# Reshaping a minibinder against glutathione S-transferase stcT

The starting design is a 69-residue minibinder that lays two helices against its target, the C-terminal domain of glutathione S-transferase stcT from Emericella nidulans.

Target sequence: TGQEYASIIRWMAFGITEILPALGGWFNPLIGRANFNADNIYQSKDDTLARLKILDNHLCGREYLVGETLSLADLFVLGIVQGAFRFFLDKRWRDEHRNLSTWFERVHALPIVVDVAGPPVLAEYEMPI

Starting design: NNPPFTVEEAEFAIAMIEGSYDETKEAYDALPDPDDDEAVALRSRLIGIDDHWQFFVRVLKRLKEELAA

This is the structural model for those sequences.
Amino acid sequence: TGQEYASIIRWMAFGITEILPALGGWFNPLIGRANFNADNIYQSKDDTLARLKILDNHLCGREYLVGETLSLADLFVLGIVQGAFRFFLDKRWRDEHRNLSTWFERVHALPIVVDVAGPPVLAEYEMPI
Amino acid sequence: NNPPFTVEEAEFAIAMIEGSYDETKEAYDALPDPDDDEAVALRSRLIGIDDHWQFFVRVLKRLKEELAA
């Protein structure tokens, strides 16, 4: 529907304009792709986690980001947050944010995603700053 | 043959990623010192956008192939 399409676009935009830059500010310095500035990295971490909390809250009572079925929003946002689950979001965090974590496992299990990115890798420990 | 999106939606999503890259690249190119903190941050963003583009294009390519079969 038109409202569902608008919602799909809004979640995709949230991912690429809010989540992706914040996650990059956390991740890239830790792997040597950007200057290491501890205050900036901690700010990026806080921003990332706050924005992921928005997703977790939204997914309360929902299987997918928009409507009752898989949409482009789910695939688009999955690609953005995949690295967070791989390197940062440990079991304690995932247990405290079950809506987003369950959604991640559901969407990542899709054959198309497994074919492209392989099986999910879930962090045992948050990569230290 | 029931992907979660149309070809037009997929093309729009790619355009969003490419537009974000282009805007960030223009901002990066406008800075006189590539080693300045702002320029370094913009370069980091370009890397992240490119990583996402690669993932999403591969997903869409696979889904388009399934439609063509």

The binder's first helix runs along target I9, M12 and I16, while its second stretches from target N28 and R33 across to I112 and V116. The helices meet over a hydrophobic patch formed by target L72, L75 and F76, and salt bridges to target R33 and D115 flank the interface.

Every structure and outcome here is computed, not measured in a lab. Each step modifies the working design, meaning the best so far.

## 1. Positions 13 and 56

What do A to L at position 13 and F to Y at position 56 do to affinity? They lower predicted affinity sharply, and neither is kept.

Both positions face the hydrophobic patch. Leucine extends alanine's reach to target M12 and L75. Tyrosine hydrogen bonds to the backbone of target F76 but gives up phenylalanine's contacts with target L72 and L75. Crowding at 13 or burying a hydroxyl at 56 could be responsible.

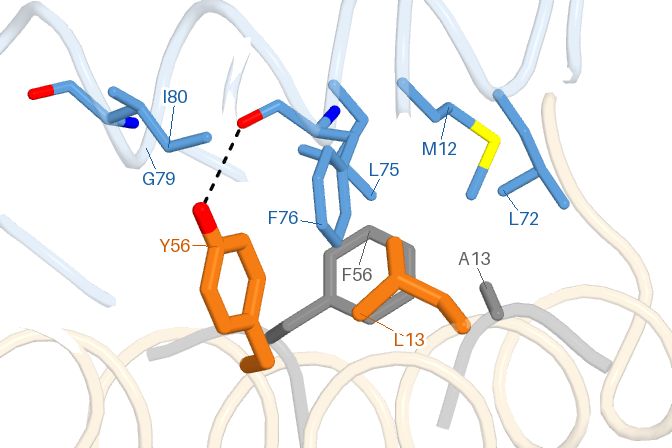
Binder A to L at 13 and F to Y at 56 near target L72, L75 and F76, with old side chains gray, new ones orange and target residues blue. In every panel, a dashed line is a polar contact in that particular model; the text counts only contacts that most of the models share.

## 2. Position 44

Is binding stronger or weaker with S to N at position 44? Neither: it is predicted to be about equal, so serine stays.

On the second helix, serine hydrogen bonds to target N28. The longer asparagine still touches that residue but bonds to the backbone of target R33 instead, apparently an even trade.

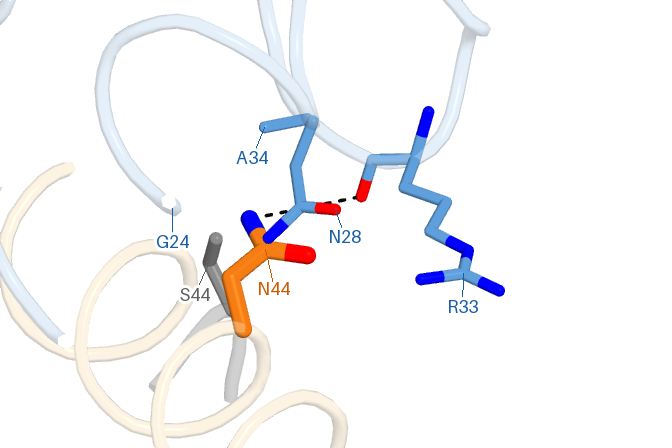
Binder S to N at 44, with target N28 and R33.

## 3. Positions 44 and 45

What happens when S to N at position 44 comes with R to H at position 45? Predicted binding increases, and this becomes the working design.

Arginine rests against target P21, whereas histidine also reaches target L20 and hydrogen bonds to the backbone of target I16. Asparagine now bonds to target N28 and nestles against target G24 and G25. Since asparagine alone makes little difference, histidine seems to supply the gain, by itself or together with its neighbor.

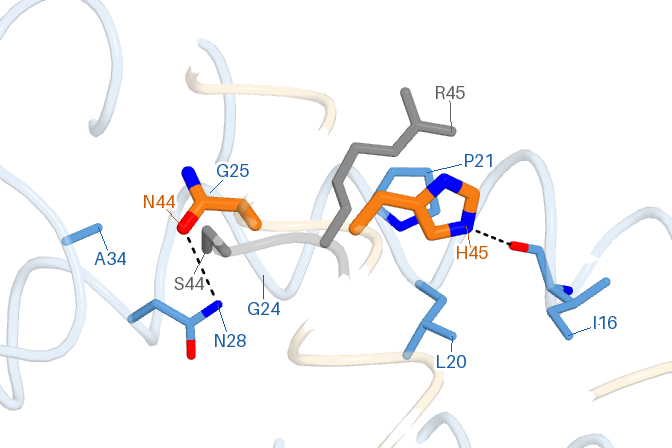
Binder S to N at 44 and R to H at 45, with target I16, L20, P21 and N28.

## 4. Positions 9 and 63

Do E to D at position 9 and L to Y at position 63 improve affinity? No, predicted affinity drops, and both are discarded.

The shorter aspartate only grazes target L72, which glutamate lies against. Late in the second helix, tyrosine retains leucine's contact with target I112 and adds target L75. Lost reach at 9 or an awkwardly large ring at 63 may outweigh that addition.

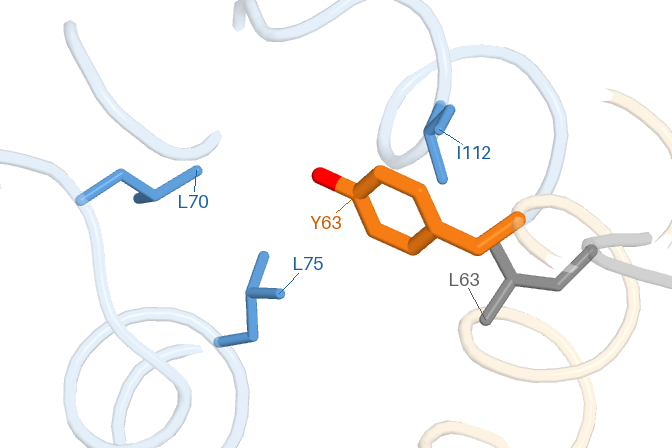
Binder L to Y at 63, with target L75 and I112.

## 5. Position 52

How should H to Q at position 52 compare with the working design? Binding is expected to improve, and glutamine is carried forward.

Midway along the second helix, histidine touches target F76, G79 and I80 and hydrogen bonds to the backbone of F76. Glutamine preserves all this and also bonds to the backbone of target I80. Its flexible amide probably suits this stretch of main chain better than a rigid ring does. Elsewhere, binder F5 gains contact with target L70, S71 and L72.

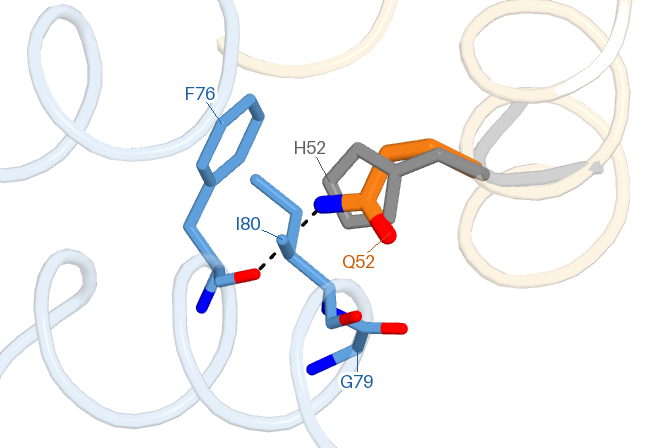
Binder H to Q at 52, with target F76, G79 and I80.

## 6. Position 13

What does A to Q at position 13 do to affinity? It greatly lowers the predicted affinity, so alanine remains.

Alanine fits against target L72 and F76. Glutamine loses F76 and meets target M12, while binder F5 and F12 shed contacts. This first-helix site appears too tight or too hydrophobic for a long polar side chain.

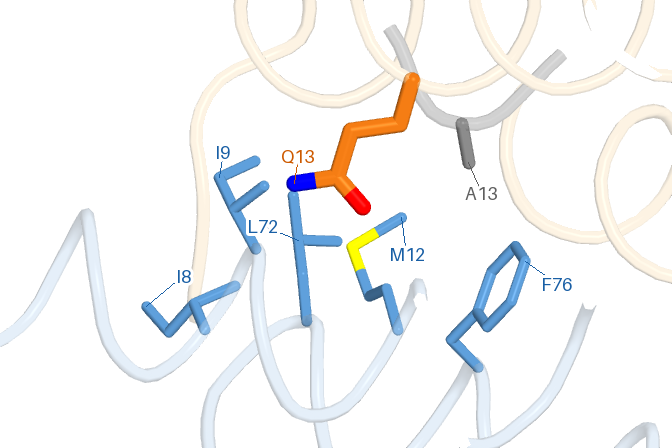
Binder A to Q at 13, with target M12, L72 and F76.

## 7. Positions 13 and 59

Is binding stronger or weaker with A to M at position 13 and V to A at position 59? Weaker, by prediction, and the pair is dropped.

Methionine touches target L72 and F76 just as alanine does, so its bulk brings no new partners. At 59, trimming valine leaves only a glancing contact with target V116 and I112. Overfilling one site and underfilling the other are both plausible costs.

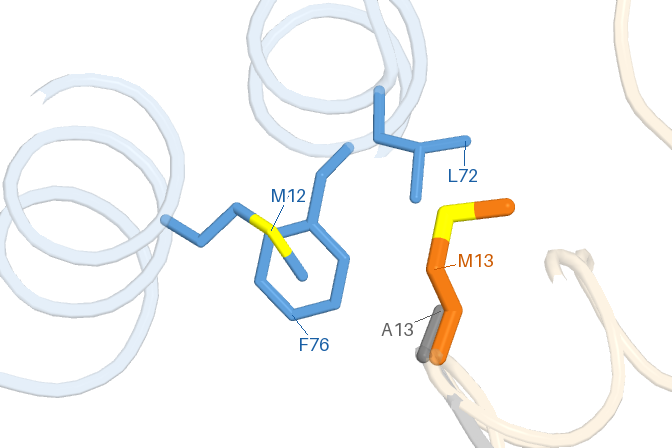
Binder A to M at 13, with target L72 and F76.

## 8. Positions 16 and 55

What happens with M to R at position 16 and F to W at position 55? Predicted binding decreases, and the working design stands.

Arginine leaves methionine's place against target M12 and A13 for target I9, bringing charge to a nonpolar surface. Tryptophan keeps phenylalanine's partners and adds target L78 and V113, but binder Q52 loses touch with target G79. Either substitution could carry the penalty.

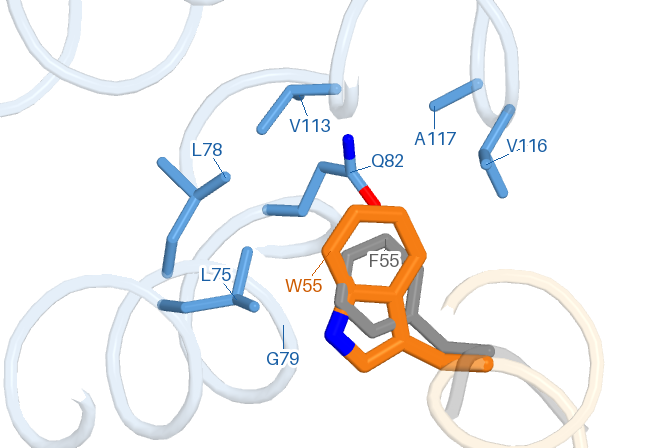
Binder F to W at 55, with target L75, L78, V113 and V116.

## 9. Position 49

Does I to M at position 49 improve affinity? No, computed affinity is steady, and isoleucine stays.

Both side chains reach from the second helix to target L20. Methionine also meets target I16, but binder S20 loses its own contact there, so coverage may simply be redistributed.

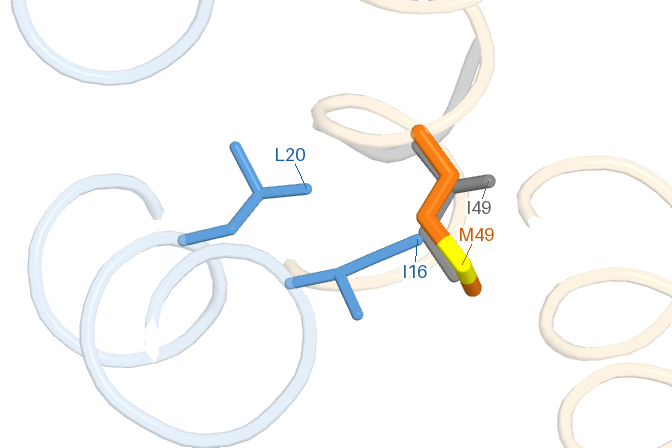
Binder I to M at 49, with target I16 and L20.

## 10. Positions 51 and 58

What is expected from D to L at position 51 and R to L at position 58? Predicted binding is comparable to the working design's, and neither is adopted.

Leucine at 51 forfeits the salt bridge to target R33 and finds no lasting partner. At 58, it touches target V116 as arginine does. The bridge may be worth little, as is common where water competes for the charges.

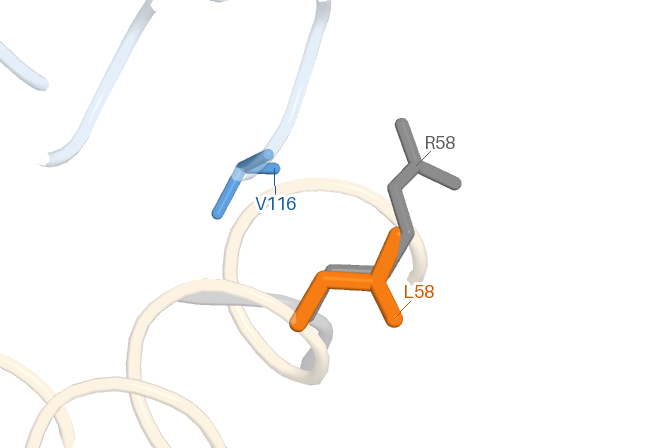
Binder R to L at 58, with target V116.

## 11. Position 58

What does R to F at position 58 do to affinity? It leaves modelled affinity about unchanged, so arginine remains.

Phenylalanine leans on target V116, like arginine and leucine before it. A stretch of hydrocarbon seems sufficient here, whatever its shape.

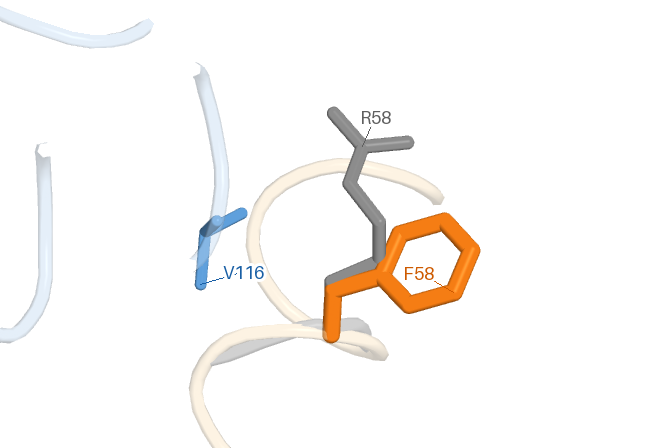
Binder R to F at 58, with target V116.

## 12. Positions 17 and 52

Is binding stronger or weaker with I to Y at position 17 and Q to M at position 52? Much weaker in the prediction, and both are set aside.

Isoleucine on the first helix spans target I16 and F76, whereas tyrosine merely brushes I16. Methionine stays beside target F76 and I80 but cannot reproduce glutamine's hydrogen bonds. A poorly fitting ring may compound that loss, though the effects cannot be separated.

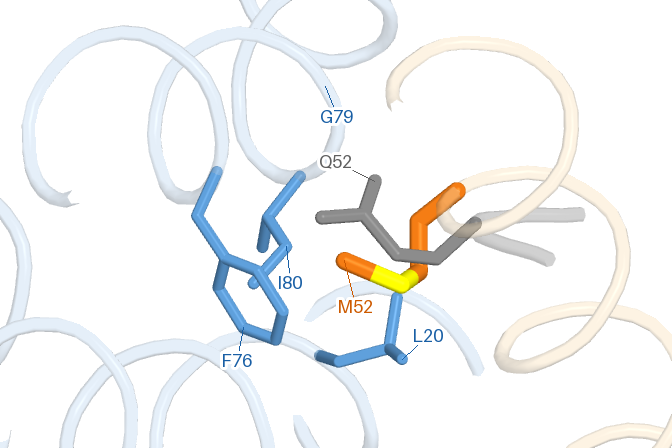
Binder Q to M at 52, with target F76, G79 and I80.

## 13. Positions 20 and 55

What happens with S to N at position 20 and F to Y at position 55? Computed binding decreases, so neither is retained.

Asparagine touches target I16, as serine does. Tyrosine exchanges phenylalanine's nonpolar contact with target L75 for a hydrogen bond to its backbone. That bond may not repay the cost of taking a hydroxyl out of water, although asparagine could also contribute.

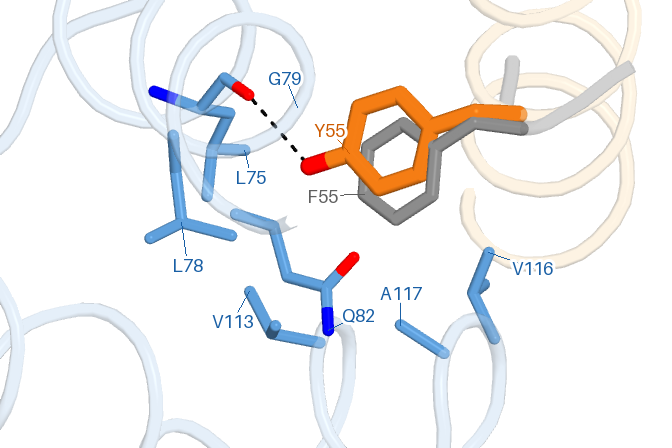
Binder F to Y at 55, with target L75, G79 and V116.

## 14. Position 59

Does V to R at position 59 improve affinity? No, predicted affinity drops steeply, and valine stays.

Arginine still touches target V116, so the local contacts do not explain the drop. A likely cause is a long, charged side chain in hydrophobic surroundings. Binder F5 also slips away from target L70, S71 and L110.

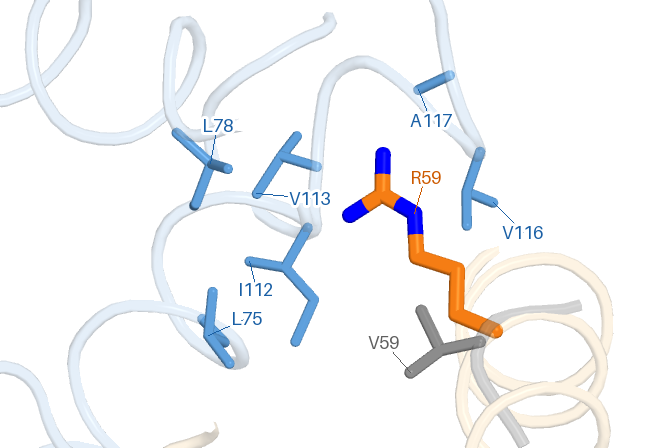
Binder V to R at 59, with target L75, I112 and V116.

## 15. Positions 17 and 52

How should I to V at position 17 with Q to L at position 52 compare with the working design? Binding is expected to be similar, and the pair is not carried forward.

Valine holds on to target F76 but no longer reaches target I16. Leucine lacks glutamine's hydrogen bonds, yet keeps its neighbors and picks up that same I16. Nonpolar contact may therefore compensate for the missing bonds.

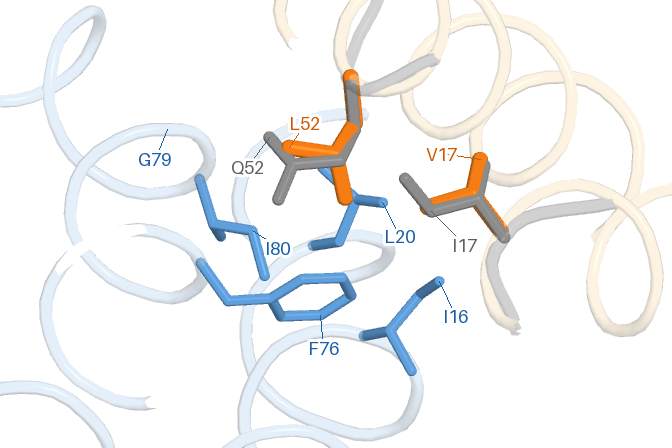
Binder I to V at 17 and Q to L at 52, with target I16, F76 and I80.

## 16. Positions 16 and 59

What do M to F at position 16 and V to L at position 59 do to affinity? They leave predicted affinity much as it is, and the working design stands.

Phenylalanine keeps target M12 and A13 and adds target F76, while leucine keeps target V116 and adds target I112. Both preserve the hydrophobic character of their sites. Binder F5 loses target L70, S71 and L72, perhaps offsetting the gains.

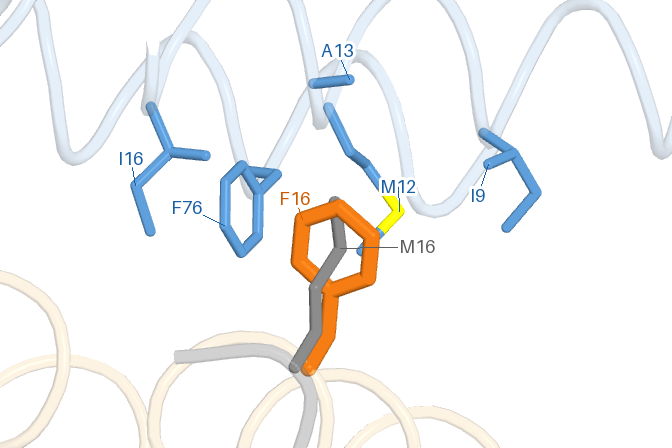
Binder M to F at 16, with target M12, A13 and F76.

## The resulting design

The best design overall carries S to N at position 44, R to H at position 45 and H to Q at position 52. It is predicted to bind far better than the start, and its interface is modelled with confidence.

Final sequence: NNPPFTVEEAEFAIAMIEGSYDETKEAYDALPDPDDDEAVALRNHLIGIDDQWQFFVRVLKRLKEELAA

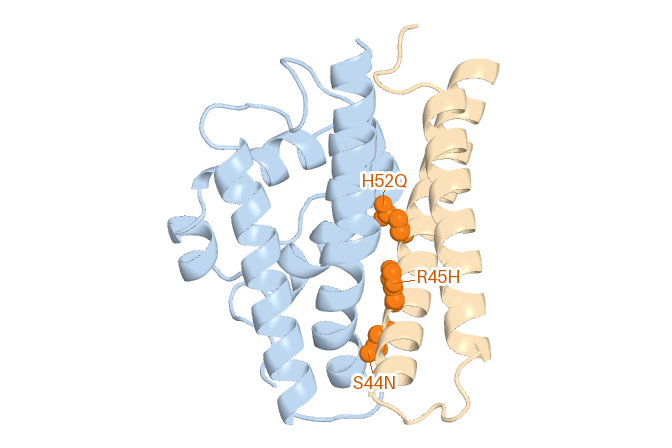
The whole final complex, with the target pale blue, the binder pale orange and side chains that differ from the start as orange spheres.

## What this target wants

The predictions favor a close-fitting hydrophobic center, with binder F5, A13, I17, F55 and F56 covering target L72, L75 and F76. Alanine is preferred at 13, where every variant with a larger residue fares worse. Phenylalanine is the safest choice at 55 and 56, although its replacements appear only in paired substitutions. Nonpolar residues suit 16 (methionine or phenylalanine) and 59 (valine or leucine).

The predicted gains come with polar side chains that reach the target's backbone: binder H45 to target I16, accompanied by binder N44, and binder Q52 to target F76 and I80. Binder positions 49, 51 and 58 look more forgiving.

The predictions argue most clearly against glutamine at 13 and arginine at 59, and more tentatively against charge at 16, alanine at 59 and tyrosine at the hydrophobic sites. Touching more of the target is not enough to improve predicted binding, which seems to depend on each side chain's size and polarity matching its site.